# Mutating a minibinder against an ArpU family regulator

## The starting design

The target was an ArpU family transcriptional regulator from Lactobacillaceae, or possibly one domain of it.

Target sequence: MGVLFKTKPVDKVKTGANVRAFFKNDVQELQAMAGRKLTGFITSPNLTKTGSSNHAINGIESCYLEAVNADQELETIAAAINTCSEKTKKIIIMRCIEERPHRQMEEYFCLSRSQYGLYQQKALCEFAENYARYGRELRVFAEN

Starting binder sequence: GVDDYKNESLAAVKKLLKDLPDIQKQVSDKVNELFADIKKQLPKGFNPYDYSMKFKKYLKKVLPDHPKIAADLLIAFWKQLKKVVASQ

Computed backbone of the complex, before any changes:
């Protein structure tokens, strides 16, 4: 019974859907804009470099600000992932970034389909909570 | 504290826009405005990414012909925003 704490409870299903859509769509766009992969920020963050990305290959100098902004958001996403528990970090990387199929995740964690689904939903919500501190609000709050 | 981080951002503005004094003044005024707003939000907490986006939008407006200078200004501003966050 997770809805009885003093903070507003999170709608886990809708929050999880928002997080999955974010990694599928927004993160892909951010990586394209920055010319860098999110995985590079997770393992070897580079907080001071801009303009060295592939966006300059298109010859449009007006993209520098968008690349810097995308770089900054990728940094906050990586920080949120690195703050998560080890289980959540593995789920985000393997399921959301590497896009491993659900069955591979079940095998990796030695869980049934339904048990893994609960683990995944918990992980997606943990990421959303951590990311809300410095980035976008992906949580949906249950209002009755 | 926060005024130190603001002053570091202003120093970067003065350095990077030394050859563009009218724009330098405009950008300095914007930095002062944003840090004043940040100081009002600090008791409740502020989202540094939102302020970085506000500054980016402003830099696109006033520095359309100098995108590399605008990018360097945004980097310098972001660096100070992270320090404000870390000091909370």
């Amino acid at each position: 019974m997770g809805v009885l704490f003093k903070t507003k409870p999170v709608d886990k299903v809708k929050t999880g859907a928002n997080v999955r859509a974010f990694f599928k769509n927004d993160v892909q766009e951010l990586q394209a804009m920055a010319g860098r992969k999110l995985t590079g920020f997770i393992t070897s963050p580079n907080l001071t470099k801009t303009g060295s990305s592939n966006h300059a290959i298109n010859g449009i100098e007006s993209c520098y600000l968008e690349a810097v902004n995308a770089d900054q958001e990728l940094e906050t996403i990586a920080a949120a992932i690195n703050t998560c528990s080890e289980k959540t970090k593995k789920i985000i990387i393997m399921r959301c970034i590497e896009e491993r199929p659900h069955r591979q995740m079940e095998e990796y964690f030695c869980l049934s389909r339904s048990q893994y689904g609960l683990y995944q939903q918990k992980a997606l919500c943990e990421f959303a909570e951590n990311y809300a501190r410095y980035g976008r609000e992906l949580r949906v709050f249950a209002e009755n | 504290g926060v005024d130190d981080y603001k002053n570091e951002s202003l120093a970067a503005v003065k350095k990077l826009l030394k050859d563009l004094p009218d724009i330098q003044k405009q950008v300095s005024d914007k930095v002062n405005e944003l840090f004043a707003d940040i100081k009002k939000q600090l008791p409740k907490g502020f989202n540094p990414y939102d302020y970085s986006m506000k500054f980016k939008k402003y830099l696109k407006k006033v520095l359309p012909d100098h995108p590399k200078i605008a990018a360097d200004l945004l980097i310098a501003f972001w660096k100070q925003l992270k320090k404000v966050v870390a000091s909370q």

The 88-residue minibinder laid helices 3 and 4 against a helical stretch of the target, from E61 to T76, and a second patch around Y134. Binder L74 and I75 met the hydrophobic target residue V68, while binder K60 and K82 formed salt bridges with target E66 and E75.

All structures and binding outcomes here are predictions, with no affinity measurements behind them. Each candidate was made from, and compared with, the best design so far, called the parent. Mutated residues always belong to the binder.

## P48V+L74P

P48, in helix 3, rested on target Y134, and L74, in helix 4, lay against target L65 and V68. The candidate ranked far worse, with no reliable binding pose. Proline lacks a backbone NH and may have distorted helix 4, although P48V could also have contributed.

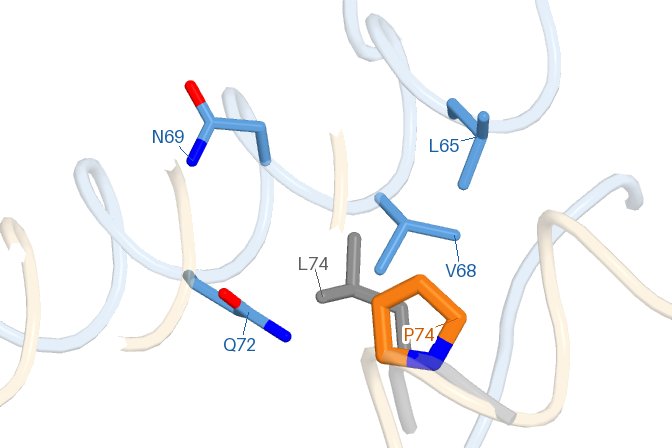
L74P overlaid on the parent's pose near target L65, V68, N69 and Q72, with the old side chain gray, the new one orange and target residues blue. In every panel, a dashed line is a polar contact in that particular model; some don't hold up in repeat predictions, and the text doesn't count them.

## L74F

The same leucine, touching target L65 and V68, became phenylalanine. The modelled interface improved. F74 kept both partners and added target N69 and Q72, suggesting that the larger ring covered this surface more fully. Elsewhere, binder Y49 traded hydrogen bonds with target N69 and E73 for one with R136. This candidate became the parent.

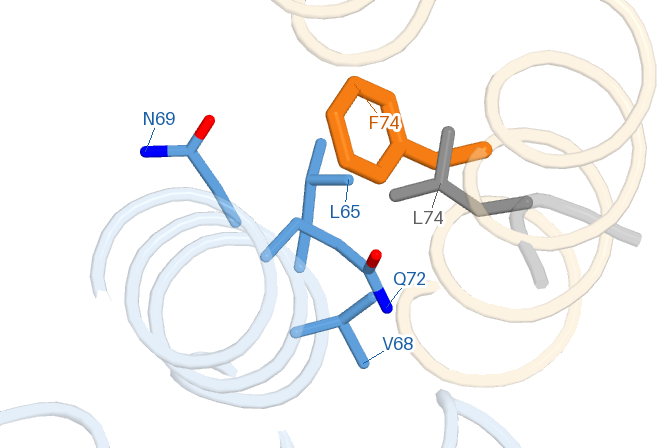
L74F with target L65, V68, N69 and Q72.

## P67R

P67, early in helix 4, sat against target E61 and S62. Arginine was predicted to weaken binding, and the complex could not be modelled with confidence. A compact, rigid proline may suit the start of this helix better than a long, flexible side chain, even with a glutamate nearby.

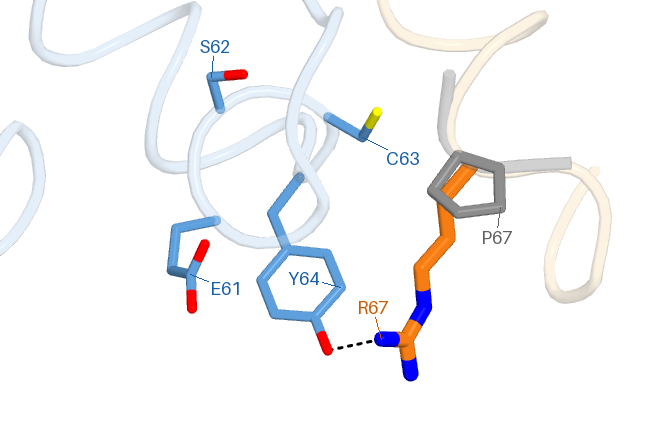
P67R with target E61, S62, C63 and Y64.

## N47K+D65K

Both positions lay in loops. N47 hydrogen-bonded to the backbone of target A132 and G135, while D65 had no lasting target contact. Together the mutations ranked better and were carried forward. K47 formed a salt bridge with target E137, despite lying near the positive R139, and binder K65 made no stable contact. The added positive charge plausibly suited this glutamate-rich site, but this candidate could not separate the two effects.

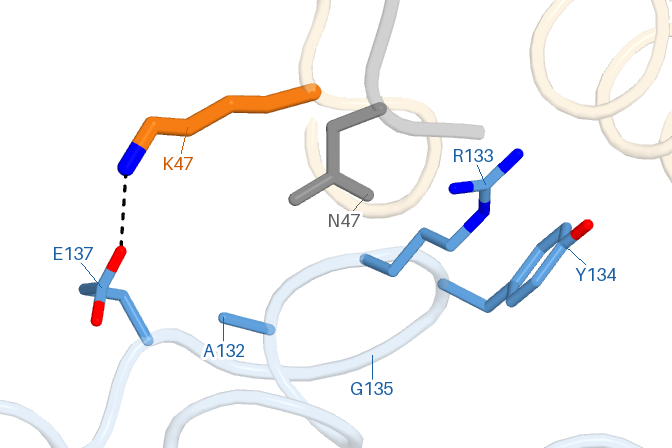
N47K with target A132, Y134, G135 and E137.

## A71R+V85R

In helix 4, A71 touched target Y64 and V68, and V85 touched target R133 and Y134. The modelled interface deteriorated sharply, leaving no dependable pose. Arginine might have crowded the space at position 71, been repelled by target R133 at position 85, or both.

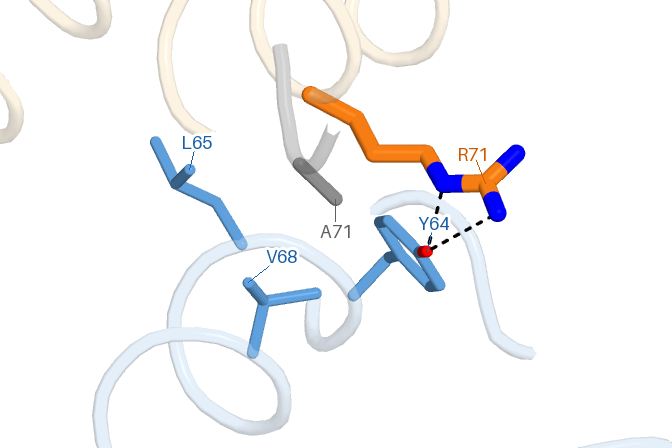
A71R with target Y64, L65 and V68.

## K82S

In the parent, K82 of helix 4 lay against target Y134. Shortening it to serine was expected to hurt badly, and no convincing complex emerged. Lysine's hydrocarbon stem can pack against an aromatic ring, which serine was probably too short to reach.

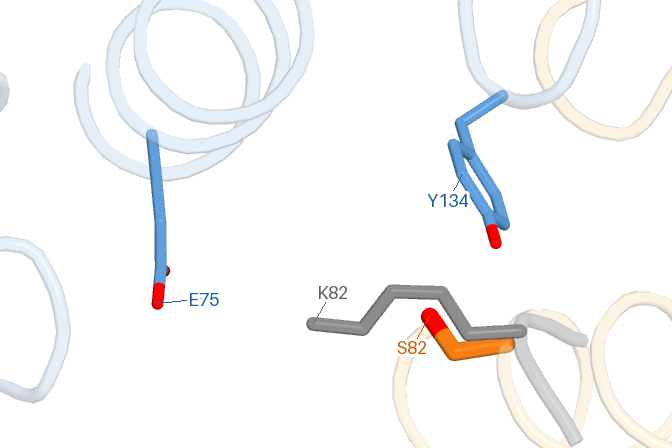
K82S with target E75 and Y134.

## K82R

Arginine next replaced the lysine beside target Y134, preserving its charge. This candidate ranked worse. R82 still touched Y134, but the salt bridge between binder K47 and target E137 disappeared. Length and charge seemed insufficient, and the broader tip of arginine may have shifted the local fit.

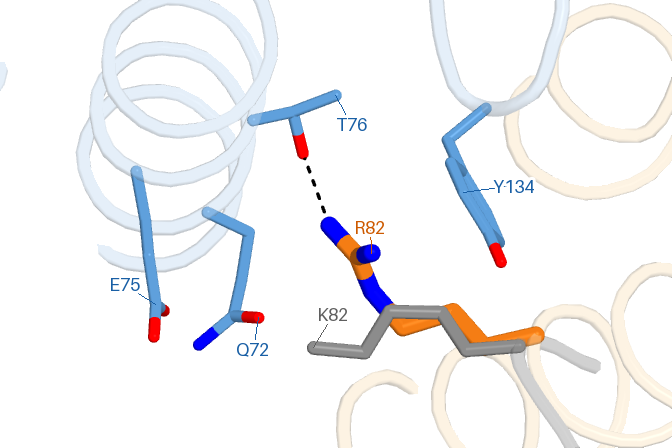
K82R with target Q72, E75, T76 and Y134.

## K60Y+A71F

K60, in helix 3, touched target L65 and paired with E66, while A71 faced target Y64 and V68. The two aromatic substitutions were predicted to weaken binding greatly, and the binder's placement became uncertain. Tyrosine could not keep the salt bridge, and phenylalanine may have been too bulky at 71. Either could account for the loss.

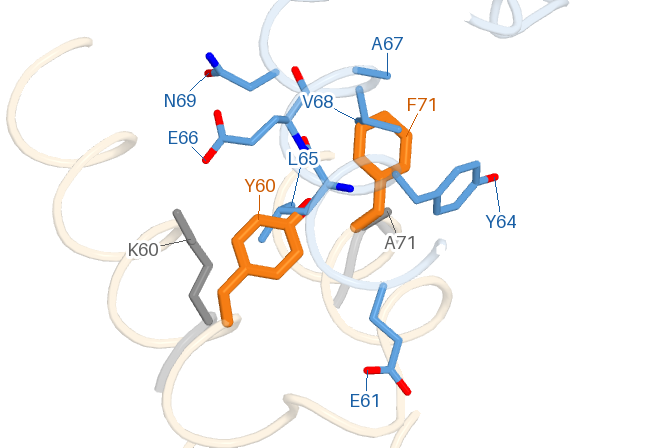
K60Y+A71F overlaid on the parent's pose near target Y64, L65, E66 and V68.

## Y49F

Y49, in helix 3, nestled against target E73, G135 and R136, hydrogen-bonding to R136. Removing just its hydroxyl made the candidate rank far worse, without a trustworthy pose. The ring alone was apparently not enough in this polar setting, where the hydroxyl probably helped anchor the binder.

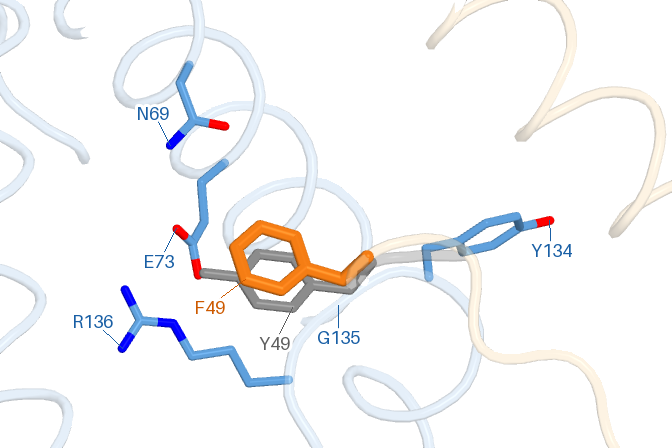
Y49F with target N69, E73, G135 and R136.

## Y49Q+K65N

Glutamine replaced the tyrosine that touched target E73, G135 and R136, and asparagine replaced loop residue K65, which had no regular partner. The modelled interface deteriorated severely and lost its defined pose. Glutamine can hydrogen-bond but lacks tyrosine's reach and flat ring, a plausible cause, though the charge lost at 65 may also have mattered.

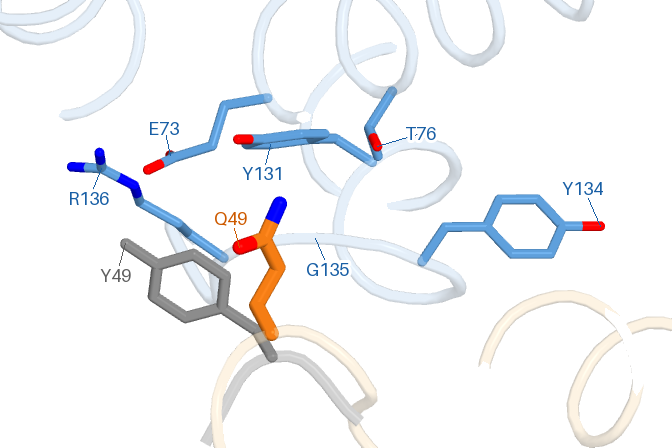
Y49Q with target E73, Y134, G135 and R136.

## K47N+K60I

Loop residue K47 paired with target E137, and K60 paired with target E66 while touching L65. Replacing both was expected to hurt greatly, and modelling found no secure placement. Neither new residue could form a salt bridge, so the binder probably lost a hold on both target patches.

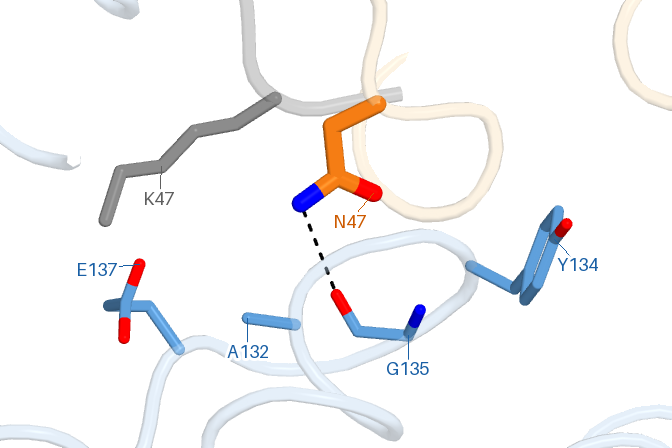
K47N with target A132, Y134, G135 and E137.

## Y49V+M53I

Both positions lay in helix 3, where Y49 met target E73, G135 and R136, and M53 only grazed target N69. This pair ranked far below the parent and gave no credible pose. Valine offered neither ring nor hydroxyl, consistent with the earlier losses at 49. The effect of M53I remained unknown.

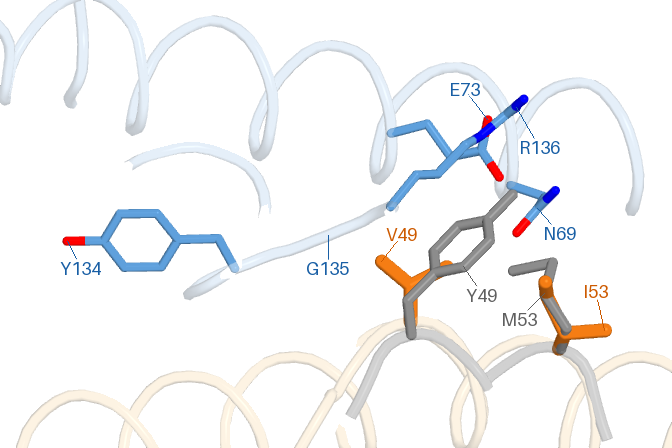
Y49V+M53I with target N69, E73, G135 and R136.

## A71L+K82Y

In helix 4, A71 contacted target Y64 and V68, and K82 contacted target Y134. A large loss of binding was predicted, with the pose unresolved. Leucine may have overfilled the space at 71, but changing K82 had already been costly without any second mutation, so the blame could not be assigned.

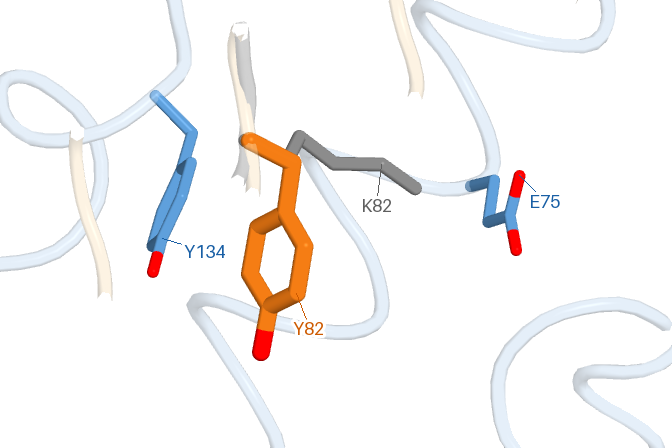
K82Y overlaid on the parent's pose near target E75 and Y134.

## K47N

This time the loop lysine paired with target E137 reverted to asparagine alone. The candidate ranked worse. N47 regained its hydrogen bonds to the backbone of target A132 and G135 and touched Y134, while binder K82 lost its contact with Y134. The salt bridge thus seemed the more useful arrangement. Because the drop was smaller than for K47N+K60I, K60I had probably added a cost of its own.

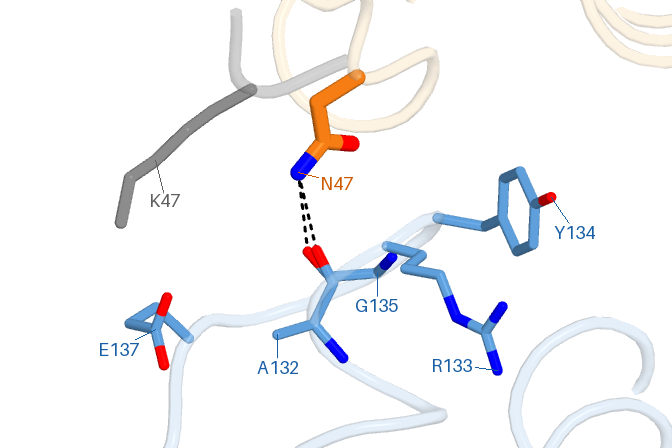
K47N with target A132, Y134, G135 and E137.

## S52K

S52, in helix 3, had initially hydrogen-bonded to target Q72 but had no persistent contact in the parent. Lysine was predicted to strengthen binding greatly. K52 hydrogen-bonded to target N69 and Q72, binder Y49 regained its hydrogen bond to target E73, and binder F74 touched target V68, a contact missing since N47K+D65K. The longer side chain probably bridged a gap that serine spanned poorly. This candidate became the parent.

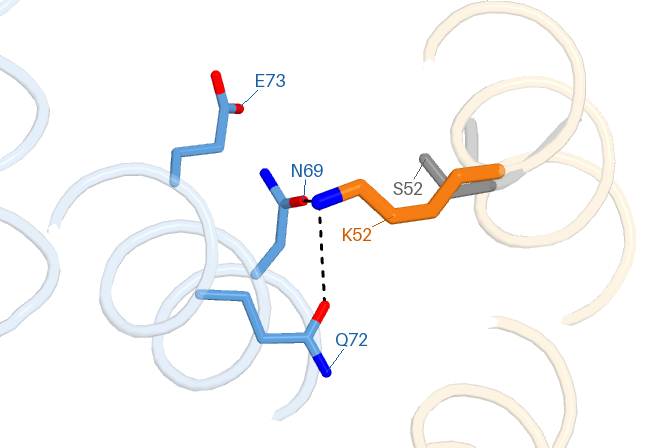
S52K with target N69, Q72 and E73.

## K56L+F74L

K56, in helix 3, lay along target L65, E66 and N69, with a salt bridge to E66. F74 covered target L65, V68, N69 and Q72. With both changed to leucine, the candidate ranked about the same, and the parent was retained. L56 lost E66 and L74 lost V68, but binder A70 and A71 gained contacts with target L65 and V68, respectively. This repacking may have offset the losses.

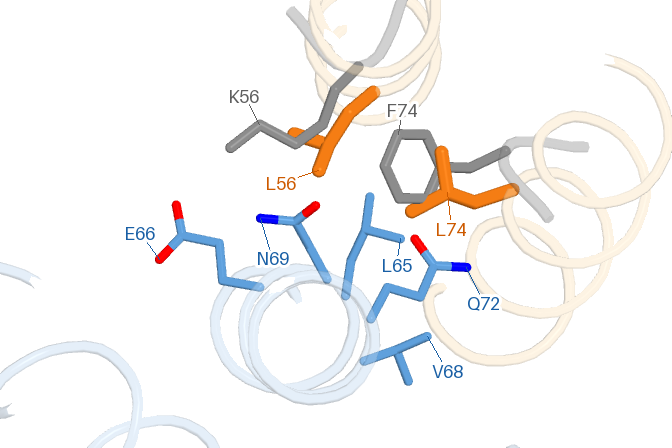
K56L+F74L with target L65, E66, V68, N69 and Q72.

## The best design

The best design carried N47K, S52K, D65K and L74F. It ranked far better than the start, and its interface was predicted with confidence.

Final binder sequence: GVDDYKNESLAAVKKLLKDLPDIQKQVSDKVNELFADIKKQLPKGFKPYDYKMKFKKYLKKVLPKHPKIAADLFIAFWKQLKKVVASQ

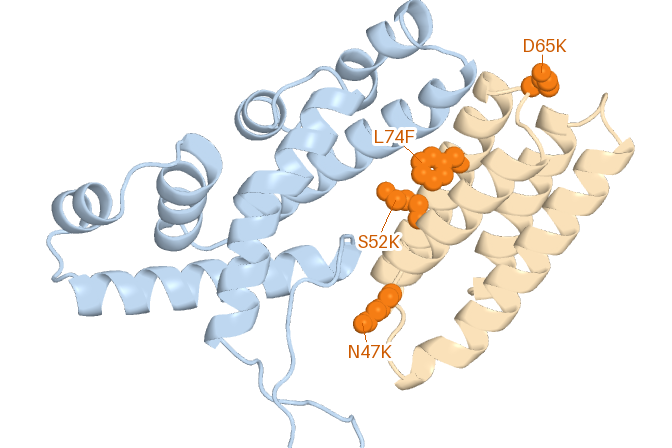
The final complex, with the target pale blue, the binder pale orange and the side chains that differ from the start as orange spheres.

## What this target wants

The predictions favored hydrophobic packing around target Y64, L65 and V68, supplied by binder P67, A71, F74 and I75. Phenylalanine improved position 74, although leucine was tolerated later alongside K56L. At the second patch, binder W78, K82 and V85 gathered around target Y134.

Around this packing, the models favored long polar side chains: binder K52 for target N69 and Q72, K47 for E137, and probably K60 for E66. Position 49 did best with tyrosine, whose ring and hydroxyl suited target E73 and R136. Position 82 preferred lysine even over arginine, whereas the salt bridge from binder K56 appeared dispensable when F74L accompanied its loss.

The predictions argued against replacing Y49 or K82 and against arginine at 67. Proline at 74 and bulky residues at 71 also looked unfavorable, though these were only tested alongside other mutations.